# Mutating a minibinder against a YdeI/OmpD-associated protein

The binder covers a stretch of β-strands and an adjoining loop on its target, a YdeI/OmpD-associated family protein from an unclassified Ruegeria. This surface mixes hydrophobic side chains, charged groups and exposed backbone. All structures and outcomes here come from computation rather than experiment.

Target sequence: MTDIEVTSRDQLWEWLSTHFAQRDSVRLITWKAAHPQKYVSRDEVLDALIAHSWIDGRRFTIDEDRTVQLIGPRKQQAWSKSYKDRAERLRQEGLMHPAGEASINSVRRQDYGTSLMTSML

Starting binder, 66 residues: QEEEDEFSSEEEAWWLREYLQMIRARRRARRAAGGGSAQQQRQEQLEEEDLEEAERELRALEEEQQ

Backbone model:
Amino acid sequence: MTDIEVTSRDQLWEWLSTHFAQRDSVRLITWKAAHPQKYVSRDEVLDALIAHSWIDGRRFTIDEDRTVQLIGPRKQQAWSKSYKDRAERLRQEGLMHPAGEASINSVRRQDYGTSLMTSML
Amino acid sequence: QEEEDEFSSEEEAWWLREYLQMIRARRRARRAAGGGSAQQQRQEQLEEEDLEEAERELRALEEEQQ
């Protein structure tokens, strides 16, 4: 099991851009809001994960200053409306990674009964 | 039920076990290093709510798998 610690939005995005295709989950360590120079918000984490077709688990405190949560590649096709809306915003801002685009396009095909016509990668 | 945006029940149970093991190990290490300060006791009390919640949820998941 690998632990990663990030202290900025850009660090998390960079890590995901190079590791998004791995099958294994990792433990993500982030700093609490009392540390503004190192803080990465829940919204920033969700944006990064959704952009790369990853999900998060329950967040827990590991010490006075930091939290930990499991993150890993999405393995199911079910997306909440909230996550679909966030993915659409990310797409409009040009922030979706190709892996995230492929995942959300698969959901849209299921919703409309799209046939086995393969989306081009 | 289809779990939107969630790990499977088995992955969640595994994560809860990992968390519990990690916190218990951290507590043992603090106590072996001369724990008992007021700050350490306060930190353990803050952790206690997370531990109780994790234990409760793990028990519930394990019961669902039966």

The binder meets this surface with an N-terminal loop and two helices. Each candidate is compared with the parent sequence, the best design so far, and its mutations carry forward only if it does better.

## Y19F and R26V

Do Y19F and R26V weaken the predicted interaction with the target?

Result: Yes, they weaken it.

In the parent sequence, Tyr19 and Arg26 on helix 1 hydrogen-bond to the target backbone at Thr61 and Ile62, respectively, and Arg26 pairs with target Asp63. Neither new side chain can make such bonds, but the candidate cannot be placed reliably, so the cause is uncertain.

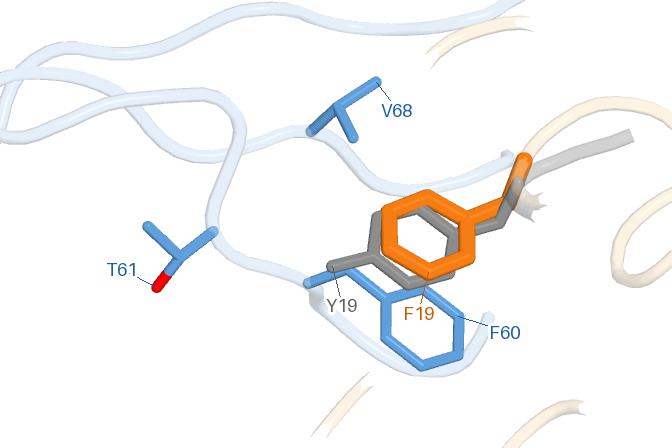
Y19F, with the old side chain gray, the new one orange, and target Phe60, Thr61 and Val68 blue. The close-ups each come from a single predicted structure, whose polar contacts are dashed; the description keeps to bonds found in a majority of the models.

## E18N and Y19F

In the model, do E18N and Y19F tighten or loosen the complex?

Result: They tighten it, and both carry forward.

Phe19 keeps tyrosine's packing against target Phe60 and Val68, suggesting that the ring matters more than the hydroxyl. Asn18 replaces a salt bridge to target Arg27 with a hydrogen bond and packing. Either mutation could supply the gain.

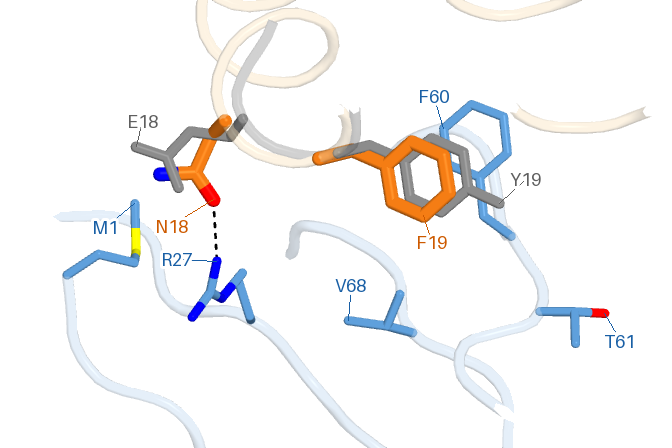
Y19F and E18N beside target Arg27, Phe60 and Val68.

## E4M, D5N and E57V

How is predicted binding affected by E4M, D5N and E57V?

Result: Negatively.

The mutations remove the charges that pair binder Asp5 with target Arg74 and binder Glu57 with target Arg58. They also replace Glu4, which rests on the target loop. No dependable arrangement emerges to show which change matters.

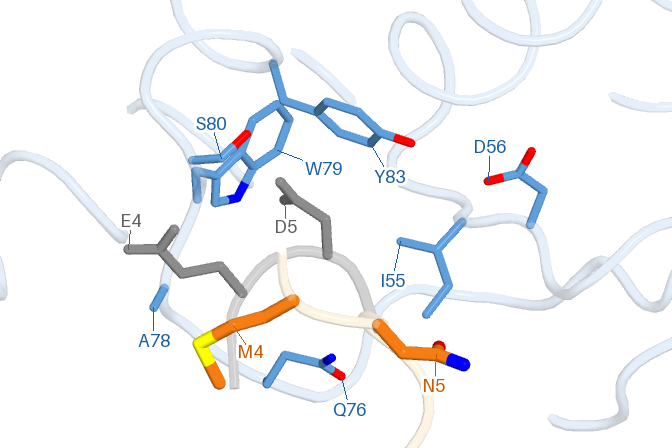
D5N and E4M overlaid on the parent pose, near target Ala78, Trp79 and Ser80.

## D5Y and F7T

Which is expected to bind more tightly, the D5Y/F7T candidate or the parent sequence?

Result: The parent sequence, by far.

Its Asp5 bonds to target Arg74 and Ser80, while its Phe7 covers a patch around target Ile55, Gly57 and Ile71. Losing both charge and ring plausibly unmoors the binder's loop, though the candidate's placement is unresolved.

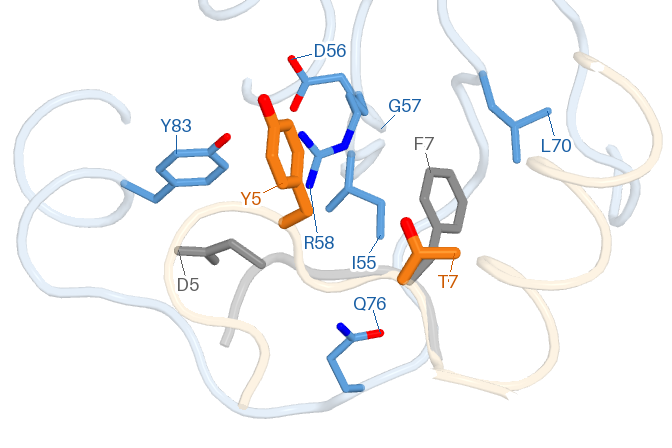
D5Y and F7T overlaid on the parent pose, near target Ile55, Gly57 and Tyr83.

## E2Y and E6S

Do E2Y and E6S hurt or help modelled binding?

Result: Neither, so the parent sequence stays.

Binder Glu2 only grazes target Ala78, and Tyr2 finds no lasting partner. Ser6 preserves a backbone hydrogen bond to target Gln76, which evidently does not require glutamate.

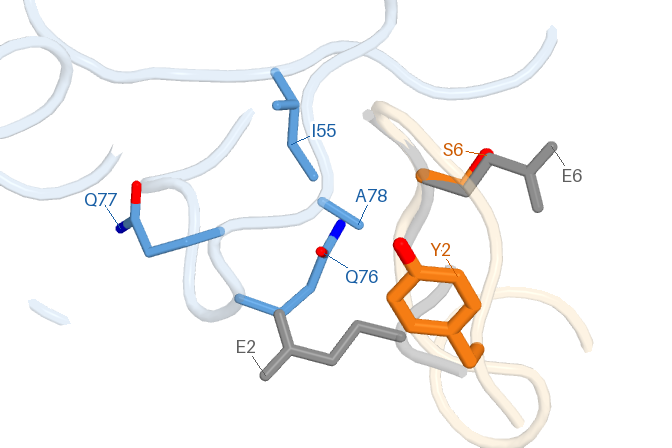
E6S and E2Y near target Ile55, Gln76 and Ala78.

## E6S and E57A

Do E6S and E57A weaken the computed interaction?

Result: No, it tightens, and both are kept.

Ser6 now brushes target Ile55 and Gln76, Ala57 gives up the salt bridge to target Arg58, and binder Asp5 gains a backbone hydrogen bond with target Ala78. That bond also appears in the previous candidate, so the contacts do not explain the gain.

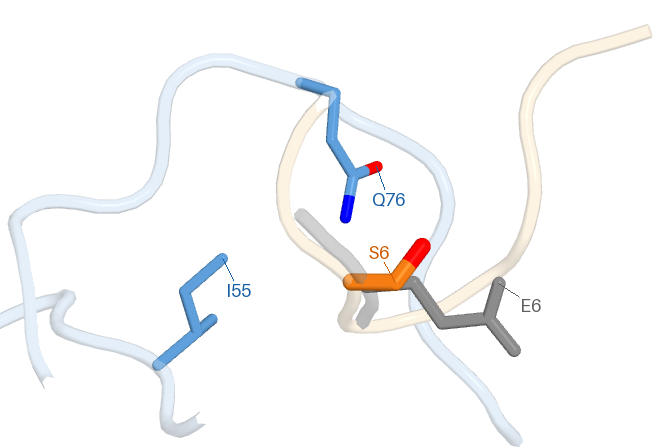
E6S beside target Ile55 and Gln76.

## W15Q, R31A and L46I

Do W15Q, R31A and L46I tighten or loosen the modelled complex?

Result: They tighten it greatly, and all three carry forward.

Bulky Trp15 lies against target residues including Arg27, Phe60 and Leu70. Gln15 instead contacts target Met1, Ser25 and Leu70, hydrogen-bonding to the serine. The binder shifts, and Ile46 meets target Thr61 and Asp63, where leucine had no steady contact. Binder position 31 stays off the interface. Removing tryptophan may let the helices settle better, but its effect is not isolated.

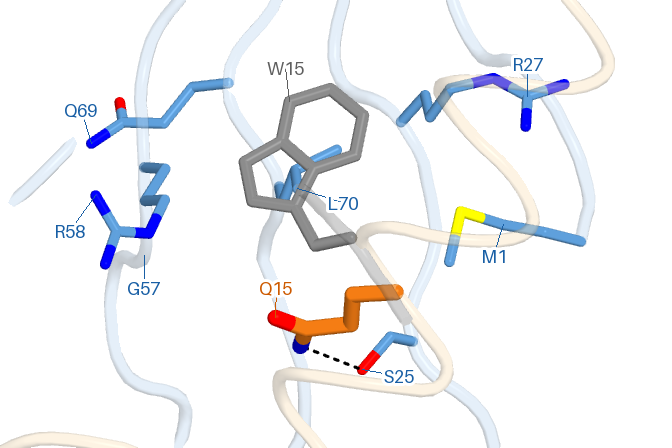
W15Q among target Met1, Ser25, Arg27 and Leu70.

## Q15Y and Q39R

How do Q15Y and Q39R affect predicted binding?

Result: Negatively.

Tyr15 abandons target Ser25 for roughly the former tryptophan site, bonding to the target backbone at Arg58 and Val68. Binder Arg39 only skims target Glu64. A large ring at position 15 may favor a poorer overall fit despite its extensive contacts.

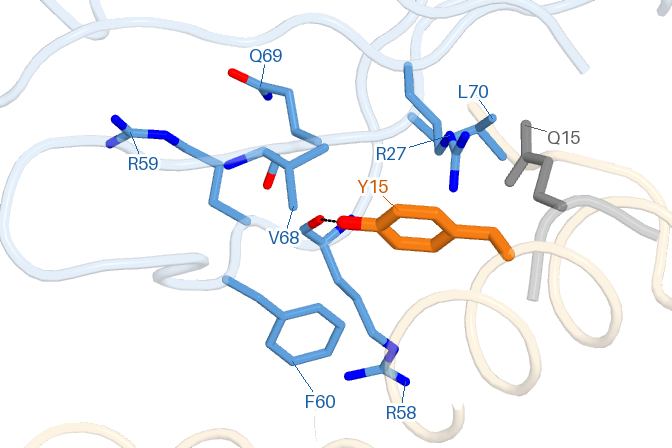
Q15Y beside target Arg58, Phe60 and Val68.

## E4P and D50T

Which binds more tightly in the model, the E4P/D50T candidate or the parent sequence?

Result: The candidate, which becomes the parent sequence.

Binder Glu4 sits near the like charge of target Asp56, whereas Pro4 nestles against target Ala78, Trp79 and Ser80. Thr50 keeps contact with target Phe60 and adds a hydrogen bond to the target's Thr61 backbone. Less repulsion, a stiffer loop and the added bond could each contribute.

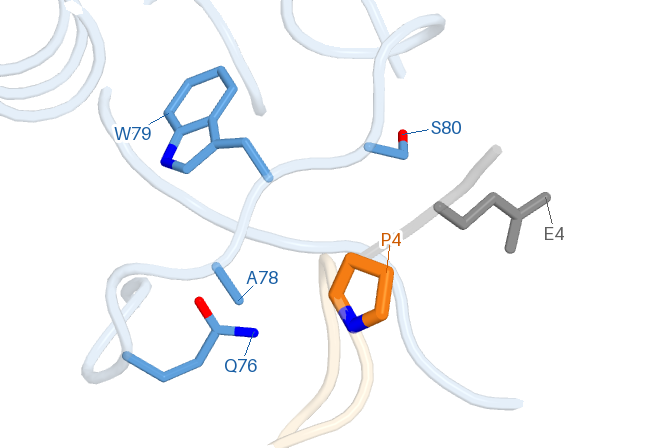
E4P near target Ala78, Trp79 and Ser80, with the old binder overlaid on the new pose.

## M22E, Q43R and I46Y

Do M22E, Q43R and I46Y hurt or help predicted binding?

Result: They hurt.

Arg43 trades glutamine's hydrogen bond to the target's Ile62 backbone for a salt bridge with target Asp63, but also approaches target Arg66. That repulsion may offset the new pairing. Binder Glu22 and Tyr46 keep their predecessors' partners.

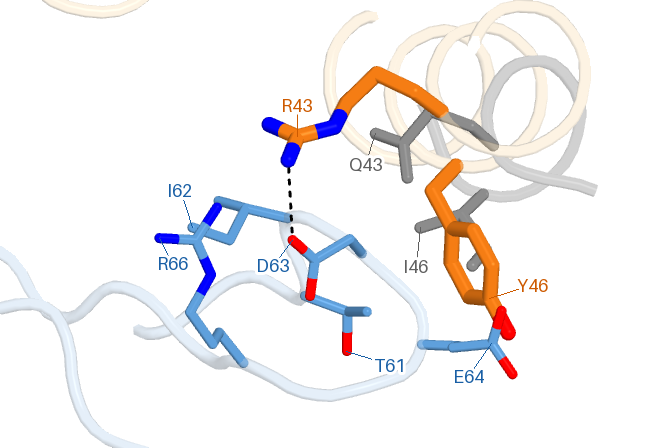
I46Y and Q43R near target Thr61, Asp63 and Arg66.

## F19L, A25R and A57D

Do F19L, A25R and A57D weaken the modelled interaction?

Result: Yes, severely.

Binder Phe19 spans target Phe60, Ile62, Val68 and Leu70, while Leu19 reaches only Phe60. Underfilling this hydrophobic patch is a likely cost. Binder Asp57 gains a salt bridge to target Arg58, and Arg25 finds no stable partner.

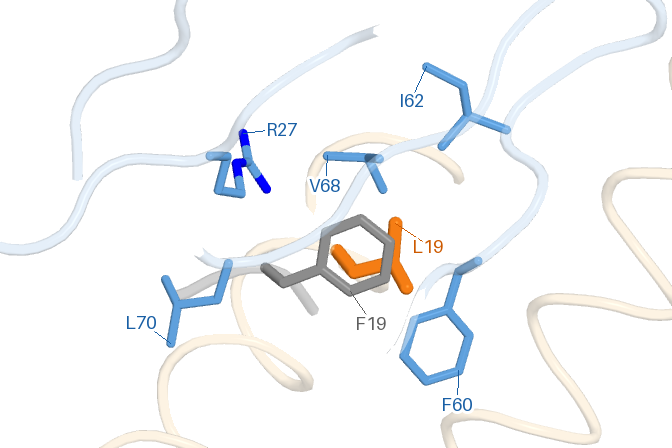
F19L against target Phe60, Ile62, Val68 and Leu70.

## N18H and R26E

Do N18H and R26E tighten or loosen the computed complex?

Result: They loosen it.

His18 loses asparagine's hydrogen bond to target Arg27, and binder Gln15 lets go of target Ser25. Glu26 removes a positive charge near target Arg66 but gains no steady contact. The lost bonds may outweigh that relief.

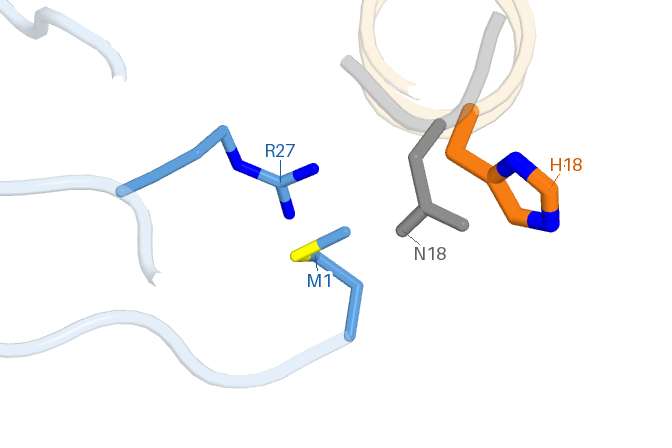
N18H beside target Met1 and Arg27.

## E12D and F19L

How is computed binding affected by E12D and F19L?

Result: Very negatively.

The shorter Asp12 loses the salt bridge to target Arg58, and Leu19 again touches only target Phe60. Two large setbacks sharing F19L point to the ring's importance, although neither tests it alone.

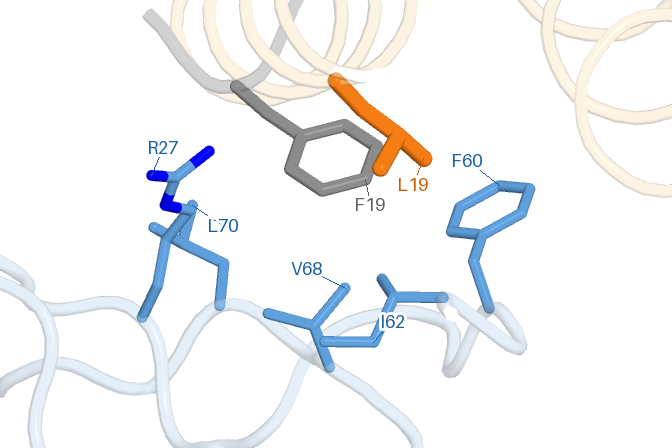
F19L among target Arg27, Phe60, Ile62 and Val68.

## F7G and Q43N

Which is predicted to bind more tightly, the F7G/Q43N candidate or the parent sequence?

Result: The parent sequence, by a wide margin.

Glycine has nothing to replace the Phe7 ring against target Ile55, Gly57, Ile71 and Gly72, and Asn43 may be too short to reach the target's Ile62 backbone. Both are inferences, since the model settles on no trustworthy complex.

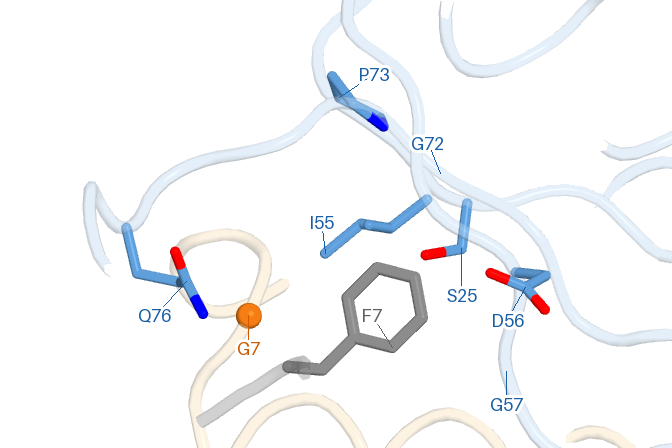
F7G overlaid on the parent pose, near target Ile55, Gly57 and Gly72.

## F7Y and T50F

Are F7Y and T50F expected to hurt or help binding?

Result: They hurt badly.

The binder docks differently. Tyr7 leaves phenylalanine's site for target Leu46, while Phe50 loses threonine's hydrogen bond and occupies the patch around target Phe60, Val68 and Leu70. Either mutation could drive the rearrangement.

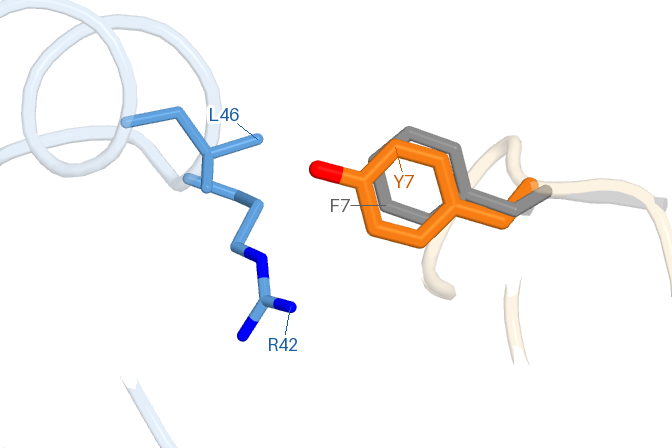
F7Y near target Arg42 and Leu46, with the old binder overlaid on the new pose.

## D5E, N18D and R26L

Do D5E, N18D and R26L weaken the predicted interaction?

Result: Yes, greatly.

Glu5 still pairs with target Arg74 but loses hydrogen bonds to target Ala78 and the Ser80 side chain, and the binder shifts. Asp18 forms a salt bridge with target Arg27, while Leu26 has no steady partner. Glutamate's extra length may disturb the loop's fit.

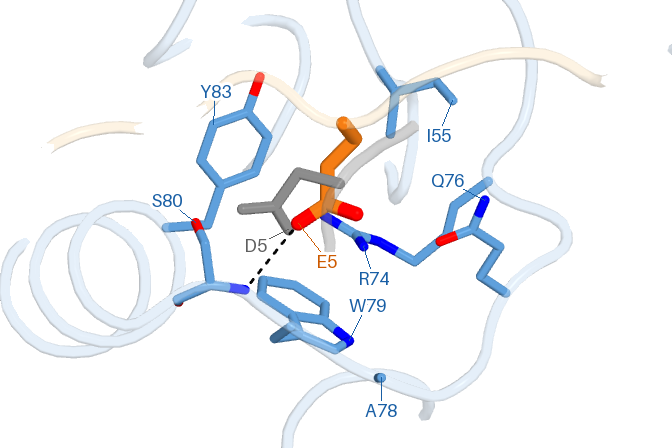
D5E beside target Arg74, Ala78, Ser80 and Tyr83.

## F7Y and L16M

In the model, do F7Y and L16M tighten or loosen the complex?

Result: They loosen it sharply.

Tyr7 hydrogen-bonds to target Ser25 and the Gly72 backbone but loses packing against target Ile71. Met16 keeps target Phe60 and loses target Arg58. The added hydroxyl may fit poorly, though methionine could share the blame.

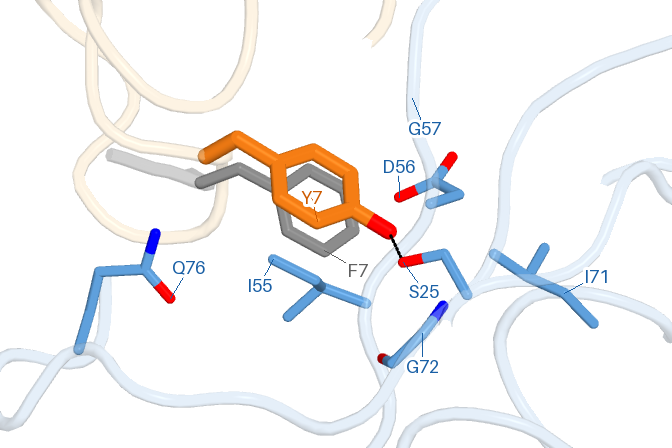
F7Y among target Ser25, Ile55, Ile71 and Gly72.

## What this target wants from a binder

The best design combines E4P, E6S, W15Q, E18N, Y19F, R31A, L46I, D50T and E57A, and is predicted to bind far better than the start.

Final sequence: QEEPDSFSSEEEAWQLRNFLQMIRARRRARAAAGGGSAQQQRQEQIEEETLEEAERALRALEEEQQ

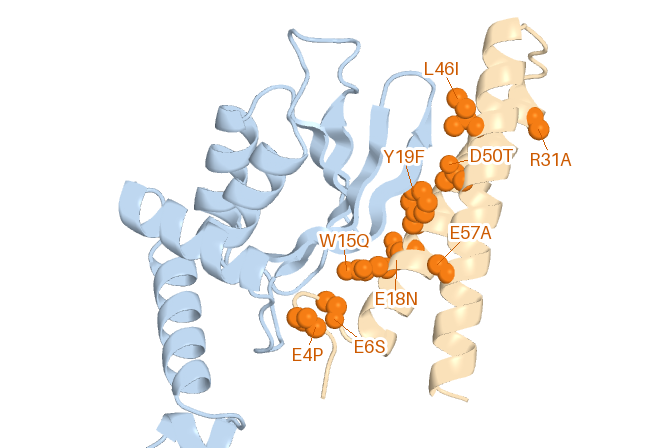
The final complex, with the target pale blue, the binder pale orange and the mutated side chains as orange spheres.

The predictions favor two phenylalanine anchors on the binder: Phe7 against target Ile55 and Ile71, and Phe19 across the patch around target Phe60. In the binder's loop, they favor Pro4 for packing and the short, acidic Asp5 for bonding to target Arg74 and Ser80.

Along the helices, they favor modest polar side chains: Gln15 facing target Ser25, Asn18 facing target Arg27 and Thr50 facing the target's Thr61 backbone. Binder Ile46 adds packing, and Glu12 pairs with target Arg58.

The predictions disfavor shrinking either anchor, adding a hydroxyl at binder position 7, lengthening Asp5, or placing large rings at positions 15 and 50. An extra salt bridge is no guarantee of improvement. Because every candidate combines mutations, these preferences remain inferences.